Designing a minibinder against the putative ribosomal N-acetyltransferase YdaF

Target, bacterial YdaF: MSAPVGKTPEQWEGAGVRLRAFVRADETDLVAAFADAAITTWNPGPPEGPTAFVAERNDWSTGTHASWAVAAPAPGGEPGRLLGSVSLHKIDLTQGDAEIGYWVAPWARGRGVGAAAAAAAAAYGFARLGLHRVHLFHAVENHASCAVATRAGFLLEGTLRQSFRYPDGHRHDEHLHARLVTDPLSR

Starting binder: DDFDDFDLDEAAENFDEYFERYRDRFGPGAARARDYLRERYSDEEEYYRARRALFESLYYSYRDRRRR

In silico complex, binder last:
């Protein structure tokens, strides 16, 4: 049975990462992360700045998204440095489906953070929201996102022709990947 | 290349000098981020941490491009 999305962020741990609310201390790292072209080619920067970004990502009241800052596990409860972001969006509790989006900060790359974050968010969607399916799209040229999806256990389902215009101003072919609640657990 | 050996704390303390020294190694978003930081942070300790984080991001971005 599906459960409604709460009004404020729910912390979640899985796959060796912690998914937490954004905090004010993340704003400095958000500016630094969005200076990186590997992020901004595929993800629009925060148009009204990092304070508005934090406020928007922490507001779950519409029930259509769950968005998190990615951090290391912290037994002491400290927020820890921002390692990236992951979101479930277009959450449809009637269909049991949501889309996943993610990015990894430059200082956190090469450590499996993206795959861990995607796997943890999928686990939240399945266990907490009762979703049946989570999916993602990435531009074919975004090989880093493809590697994350594959490592997180998202199976390739197809290639969509020129299905989305990215921040670079161009329409790109996209891969569609998905996981089902009945799929084997990823590591 | 001396960019691989710089001290982040020294770069943050001497921000304009280090930014100009390494400008050619940065992507197109670096100058926009620098300008944003100058307008956003009035507290010097927060501004120092922001400059340090920006150089760190630019360093890892540059290093990633070299590995390709």
């Amino acid at each position: 049975m599906s459960a409604p999305v709460g009004k404020t962020p729910e912390q979640w741990e899985g796959a060796g990462v912690r998914l937490r609310a954004f905090v004010r201390a993340d704003e400095t790292d958000l500016v630094a992360a969005f200076a990186d072209a590997a992020i901004t080619t595929w993800n629009p920067g925060p148009p009204e700045g990092p304070t508005a970004f934090v406020a928007e990502r922490n507001d779950w009241s519409t029930g259509t998204h769950a968005s998190w800052a990615v951090a290391a596990p912290a037994p002491g409860g400290e927020p820890g440095r921002l390692l990236g972001s992951v979101s479930l969006h277009k959450i449809d509790l009637t269909q049991g489906d949501a889309e996943i989006g993610y990015w990894v900060a430059p200082w956190a790359r090469g450590r499996g953070v993206g795959a861990a974050a995607a796997a943890a968010a999928a686990a939240y969607g399945f266990a907490r929201l009762g979703l049946h399916r989570v999916h993602l799209f990435h531009a074919v040229e975004n090989h880093a996102s493809c590697a994350v999806a594959t490592r997180a256990g998202f199976l390739l389902e197809g290639t969509l022709r020129q299905s989305f215009r990215y921040p670079d101003g161009h329409r790109h072919d996209e891969h569609l990947h998905a996981r089902l609640v009945t799929d084997p657990l990823s590591r | 290349d001396d960019f691989d050996d710089f001290d982040l704390d020294e770069a943050a303390e001497n921000f304009d000098e280090y930014f100009e020294r390494y400008r050619d190694r940065f992507g197109p978003g670096a100058a926009r981020a620098r300008d944003y930081l100058r307008e956003r942070y009035s507290d010097e300790e927060e501004y120092y941490r922001a400059r340090r984080a920006l150089f760190e991001s630019l360093y890892y971005s540059y290093r990633d491009r070299r590995r390709r």

All structures and binding effects here are computed, and none has been tested in an experiment.

Mutant 1. S57W and S61M replace two small serines in the binder's fourth helix with bulky hydrophobic residues. The starting design has no reliable placement on the target, so the serines have no assignable partners. The pair likely makes this a looser binder than the start, which stays the running best. The mutant cannot be placed reliably either, so contacts offer no explanation.

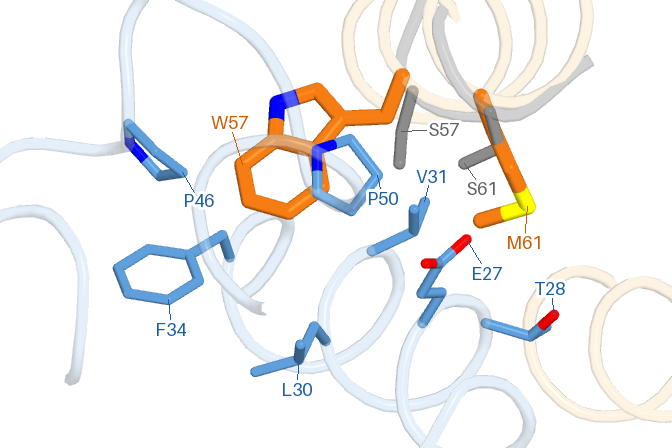
S57W and S61M near target E27, T28, V31 and F34, with the old binder overlaid on the new pose, old side chains gray, new ones orange and target residues blue. Throughout, dashed lines are the polar contacts of just the one model drawn; some don't hold up in repeat predictions, and the text doesn't count them.

Mutant 2. Y36L changes the binder's third helix and Y41W the loop after it, again with no known contacts for the old residues. Following these swaps, the binder is predicted to bind about as strongly as before, and neither is kept. L36 rests against target V31, a reasonable hydrophobic pairing that brings no net gain here, while W41 finds no lasting partner.

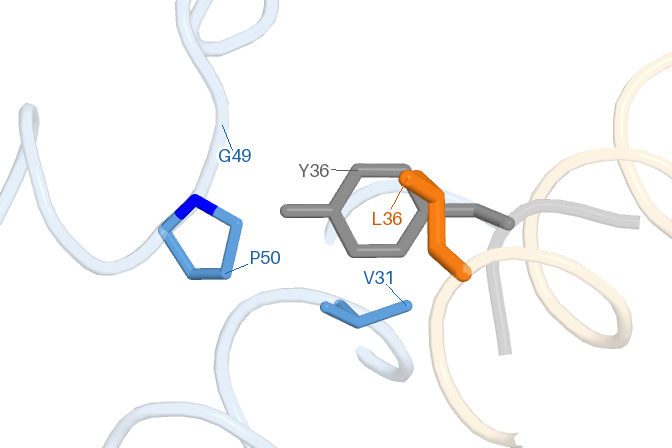
Y36L with target V31, G49 and P50.

Mutant 3. S42T sits in the binder loop before helix 4 and R49P within that helix, and neither old residue has a defined contact. Relative to the running best, the pair seems to favor complex formation in the model, so both swaps are carried forward. The binder now has a definite placement, yet neither T42 nor P49 steadily touches the target. Proline restricts the backbone and may adjust the helix, but that is a guess, and the credit cannot be divided between the swaps.

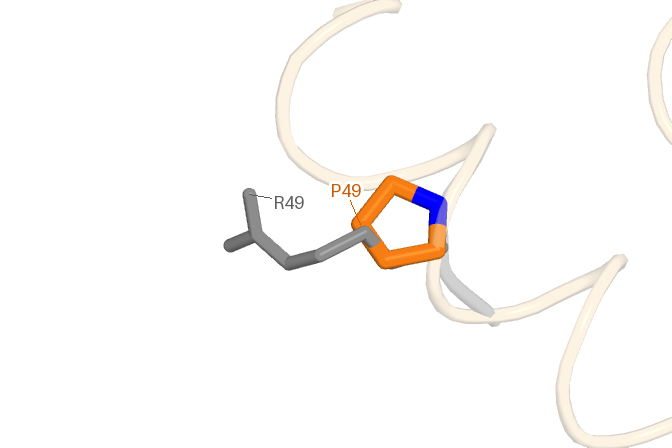
R49P, with no target residue close enough to be drawn.

Mutant 4. S57A removes a hydroxyl from binder helix 4, where S57 hydrogen bonds to the backbone of target A32 and nestles against target A32 and W107. With this swap, the complex is predicted to form less readily, and serine stays. The mutant has no dependable docking position, which suggests that the hydrogen bond helps locate the helix.

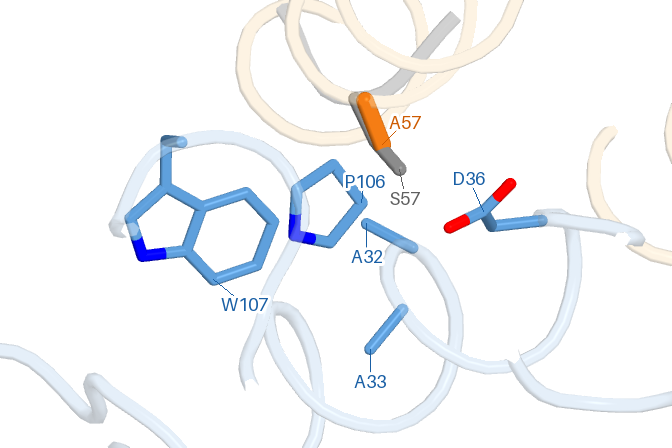
S57A with target A32, A33, D36, P106 and W107.

Mutant 5. G29N adds a side chain in binder helix 3, where glycine only grazes target A35. Introducing it greatly increases the predicted affinity, and this becomes the running best. N29 lies against target A35 and hydrogen bonds to target T40 and the backbone of target F34. A short amide can both donate and accept hydrogen bonds, so it probably takes up polar partners that glycine leaves unused.

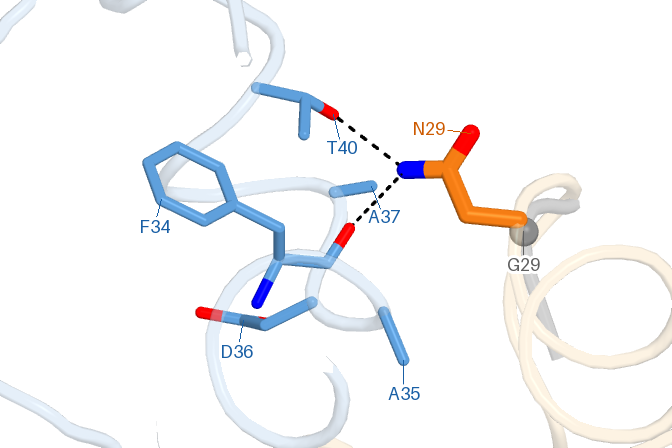
G29N with target F34, A35, A37 and T40.

Mutant 6. Y60E puts an acid in binder helix 4, where the tyrosine leans on target P106 and W107. Predicted binding after the swap is sharply reduced. E60 still reaches P106 but loses W107. Elsewhere, binder N29 loses its bond to target F34, binder S61 stops packing against target D36, and binder R40 comes near the like-charged target R24. A carboxylate is likely a poor substitute for an aromatic face against proline and tryptophan rings.

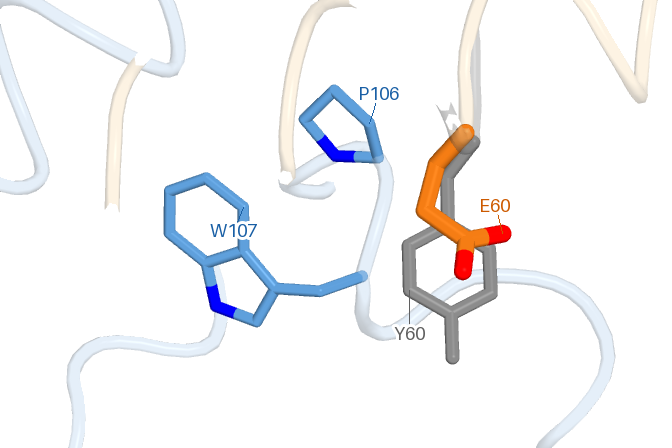
Y60E with target P106 and W107.

Mutant 7. A50D replaces a helix 4 alanine of the binder that sits against target T28. This likely makes a much looser binder than the running best. The model no longer settles on a binding arrangement. Aspartate is larger than alanine and costly to strip of water, so it may not fit a close contact suited to a methyl group.

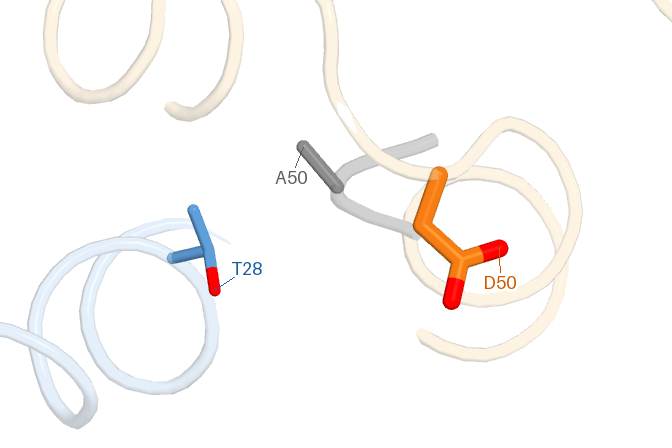
A50D beside target T28, with the mutant overlaid on the earlier design's pose.

Mutant 8. E56D shortens an acid in binder helix 4 that forms a salt bridge with target R81 and lies along target W107. Following the swap, the binder is expected to bind far more weakly. D56 keeps the salt bridge but loses W107, and a new contact between binder P28 and target A37 does not compensate. Glutamate's extra methylene apparently matters, probably because it lets one side chain serve both partners.

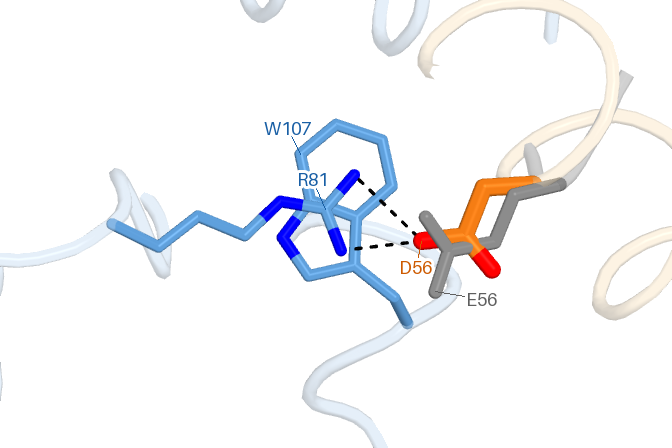
E56D with target R81 and W107.

Mutant 9. Y60S trades the binder ring that covers target P106 and W107 for a small, neutral side chain. Relative to the running best, it seems to strongly disfavor the modeled complex. No trustworthy placement emerges. Since serine is uncharged, the result with Y60E probably reflects the missing ring and not just the added charge.

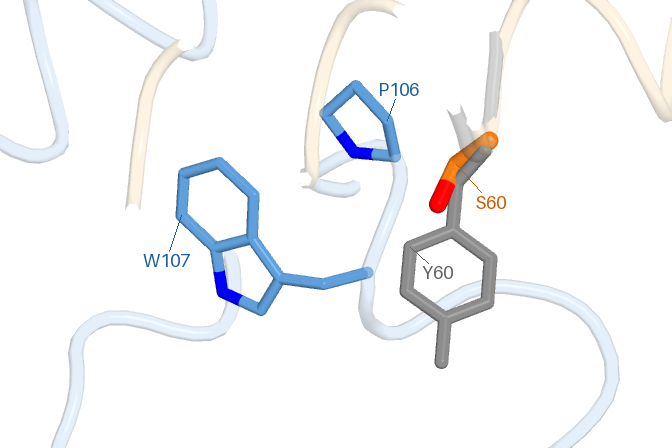
Y60S with target P106 and W107.

Mutant 10. Y60R offers the same target pair, P106 and W107, a long cationic side chain in place of the binder's tyrosine. With this swap, the complex is computed to form much less readily, and its geometry becomes uncertain. Arginine can stack on tryptophan, but nothing supports that here. Acidic, small and basic replacements all fare badly, pointing to tyrosine's broad ring as the useful feature.

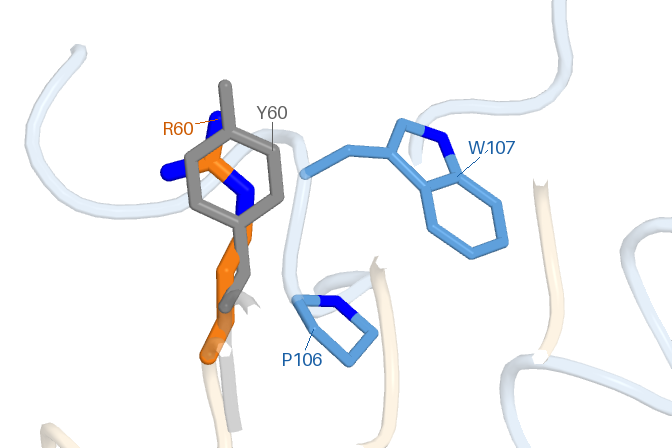
Y60R with target P106 and W107.

Mutant 11. A33V and Y36V both alter binder helix 3, where A33 lightly brushes target V31 and A35, and Y36 rests on target V31 and P50. Introducing the pair greatly decreases the predicted affinity and leaves no clear binding mode. Valine could crowd position 33 or fall short at 36, and its branched shape is less suited to helices. Either swap could be responsible.

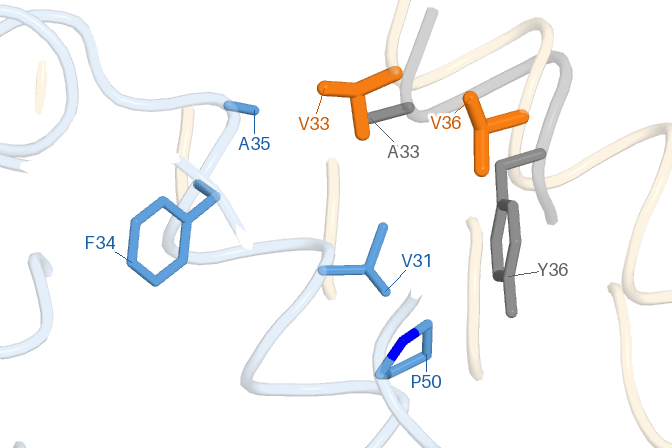
A33V and Y36V with target V31, F34, A35 and P50.

Mutant 12. S57A returns, now in a binder carrying N29. The serine still bonds to the backbone of target A32 and touches target A32 and W107. Predicted binding after the swap is greatly reduced. This time the contacts can be read: A57 fits against target A32, P106 and W107 without the hydrogen bond, and binder N29 loses its bond to target F34. In both backgrounds, then, the hydroxyl appears to supply something a methyl group cannot.

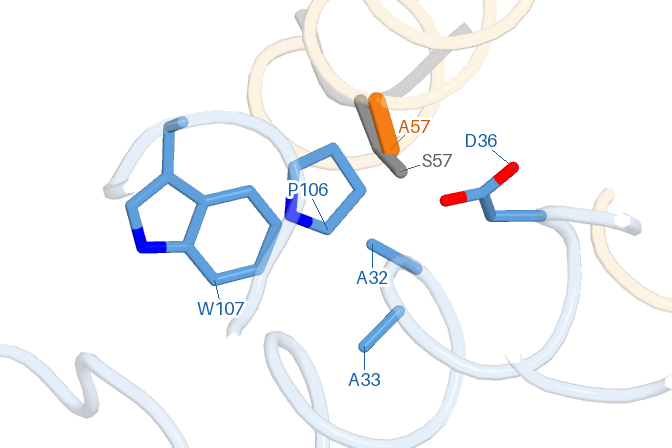
S57A with target A32, D36, P106 and W107.

Mutant 13. R40E reverses the charge of a residue in binder helix 3 that makes a salt bridge with target E27. It likely makes the binder neither tighter nor looser than the running best, and it is not kept. E40 has no consistent target contact, and the bond from binder N29 to target F34 disappears too. Both interactions therefore look dispensable, the salt bridge perhaps because water competes for it. Losing the F34 bond is also unlikely to explain mutants 6 and 12 by itself.

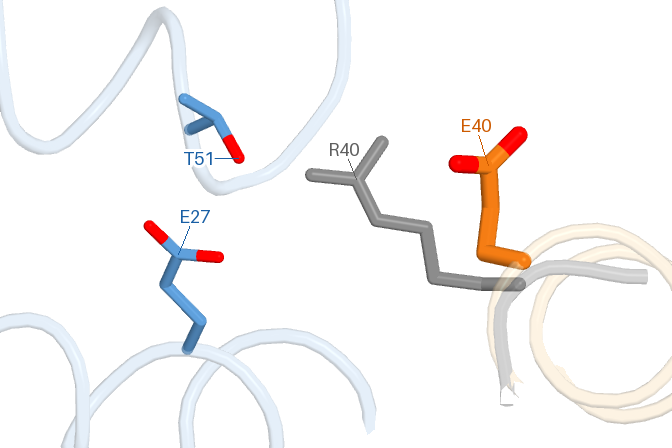
R40E with target E27 and T51.

Mutant 14. S61F places a large ring in binder helix 4, where serine touches and hydrogen bonds to target D36. Following the swap, the binder is predicted to bind far more weakly, and it cannot be docked with any certainty. Phenylalanine has no hydroxyl to offer the aspartate and is probably too bulky for so close an approach.

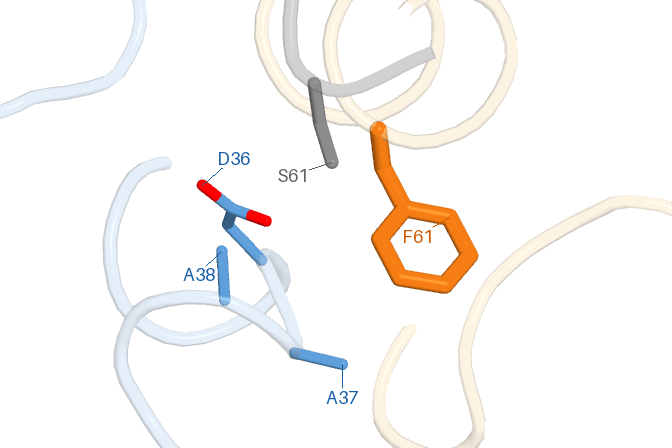
S61F with target D36, A37 and A38.

Mutant 15. Y41Q and E56D change a binder loop tyrosine that contacts target T28 and the glutamate that engages target R81 and W107. Relative to the running best, they seem to strongly disfavor complex formation, and the model gives no firm placement. E56D alone already causes a large predicted loss, so this says little about glutamine at 41.

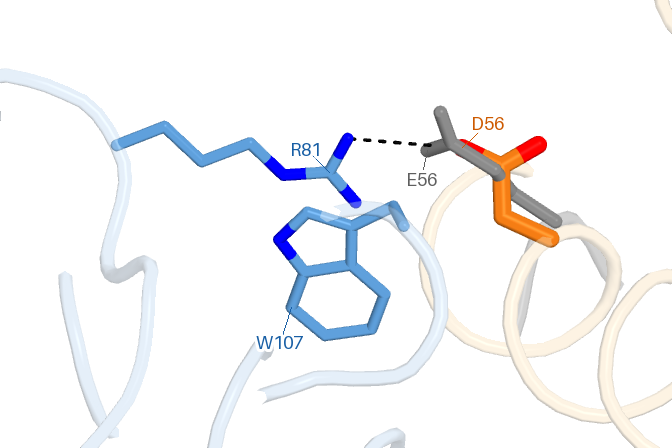
E56D with target R81 and W107.

Mutant 16. E56L and S61E move an acid along binder helix 4, replacing the partner of target R81 and W107 and the partner of target D36. With these swaps, the complex is expected to form much less readily, and its arrangement is unresolved. Leucine cannot make the salt bridge, and E61 may repel target D36, though the two effects cannot be separated.

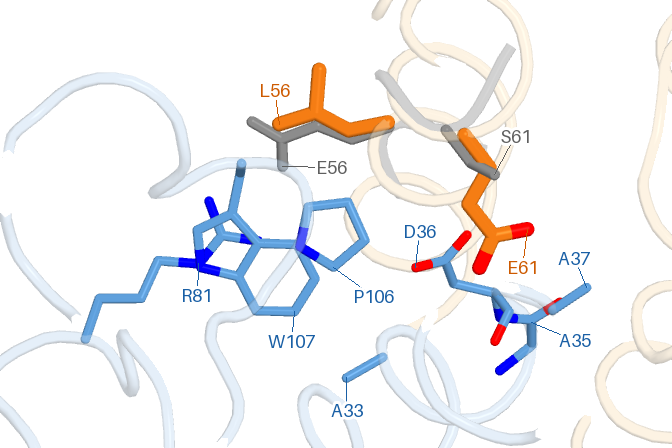
E56L and S61E near target D36, R81, P106 and W107, with the mutant overlaid on the earlier design's pose.

Mutant 17. N29Y and L37A both lie in binder helix 3, where N29 engages target F34, A35 and T40, and L37 presses on target V31. Introducing them sharply decreases the computed affinity, with no convincing bound position left. Tyrosine may be too large for the asparagine's polar site, and alanine may leave a gap over V31. Neither is tested alone.

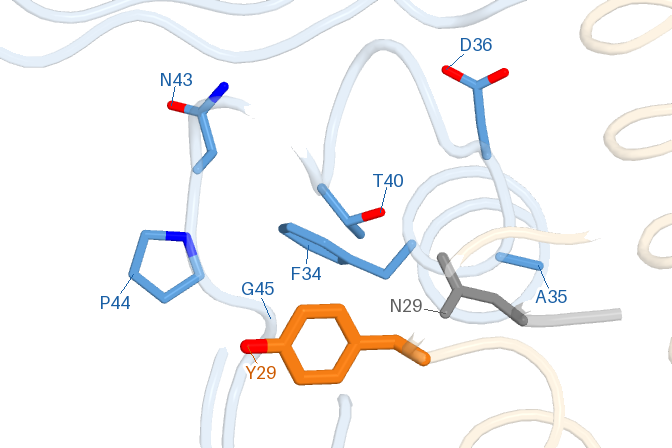
N29Y with target F34, A35, D36 and T40.

Mutant 18. F19W enlarges an aromatic residue in binder helix 2 that has no stable contact with the target. Predicted binding after the swap is improved, making this the running best. W19 has no stable target contact either, although binder P28 now meets target A37. The larger ring might adjust the binder's own packing, but the P28 contact also appears with E56D, so the contacts do not settle the reason.

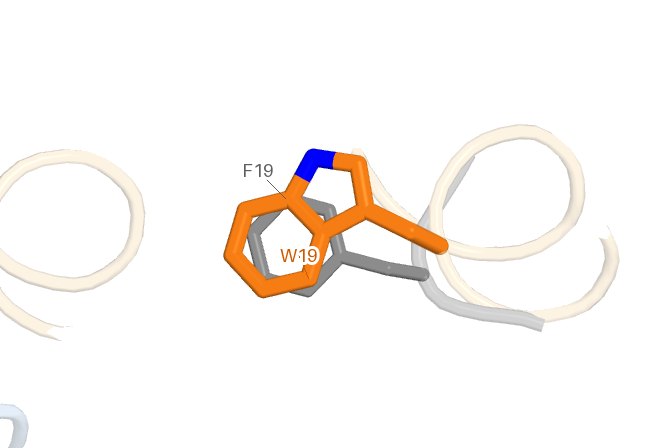
F19W, with no target residue close enough to be drawn.

The best design overall is mutant 18, which carries F19W, G29N, S42T and R49P. It is predicted to bind far better than the start and has a confidently modeled interface.

Final binder: DDFDDFDLDEAAENFDEYWERYRDRFGPNAARARDYLRERYTDEEEYYPARRALFESLYYSYRDRRRR

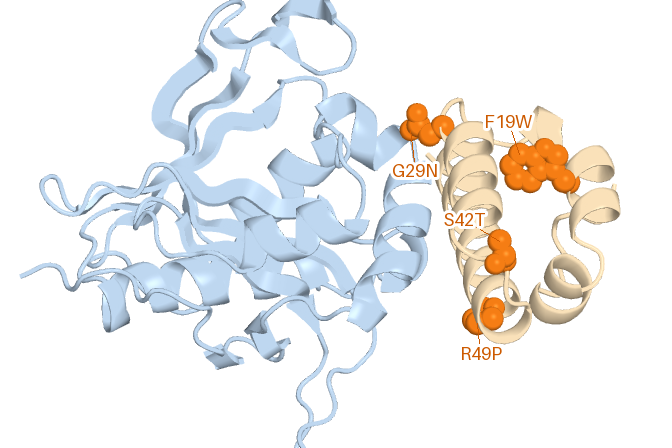
The whole final complex, with the target pale blue, the binder pale orange and the side chains at F19W, G29N, S42T and R49P as orange spheres.

For this target, the predictions favor an interface carried by binder helices 3 and 4. On helix 4, they favor tyrosine at 60 over target P106 and W107, and glutamate at 56, long enough to reach both target R81 and W107. Small hydrogen bond donors suit the close approaches, with S57 at the backbone of target A32 and S61 at target D36. A small, uncharged A50 suits target T28. Binder D64 also pairs with target R109, though no swap tests its importance.

On helix 3, the clearest gain comes from asparagine at 29, which in the final model touches target A35 and hydrogen bonds to target T40. Binder Y36 and L37 cover target V31, with Y36 also reaching target P50, while loop residues P28 and Y41 meet target A37 and T28, respectively. Sizable hydrophobic side chains look appropriate at 36, 37 and 41, but that evidence comes only from paired swaps. The charge at binder position 40 seems to matter little, whereas W19 and the T42/P49 pair help without steadily touching the target.

The predictions argue against removing the binder's ring at 60, shortening the acid at 56, dropping the hydroxyl at 57, putting an acid at 50 or adding bulk at 61. Even swaps as conservative as E56D and S57A can carry a large predicted cost where one side chain supplies both packing and a polar bond.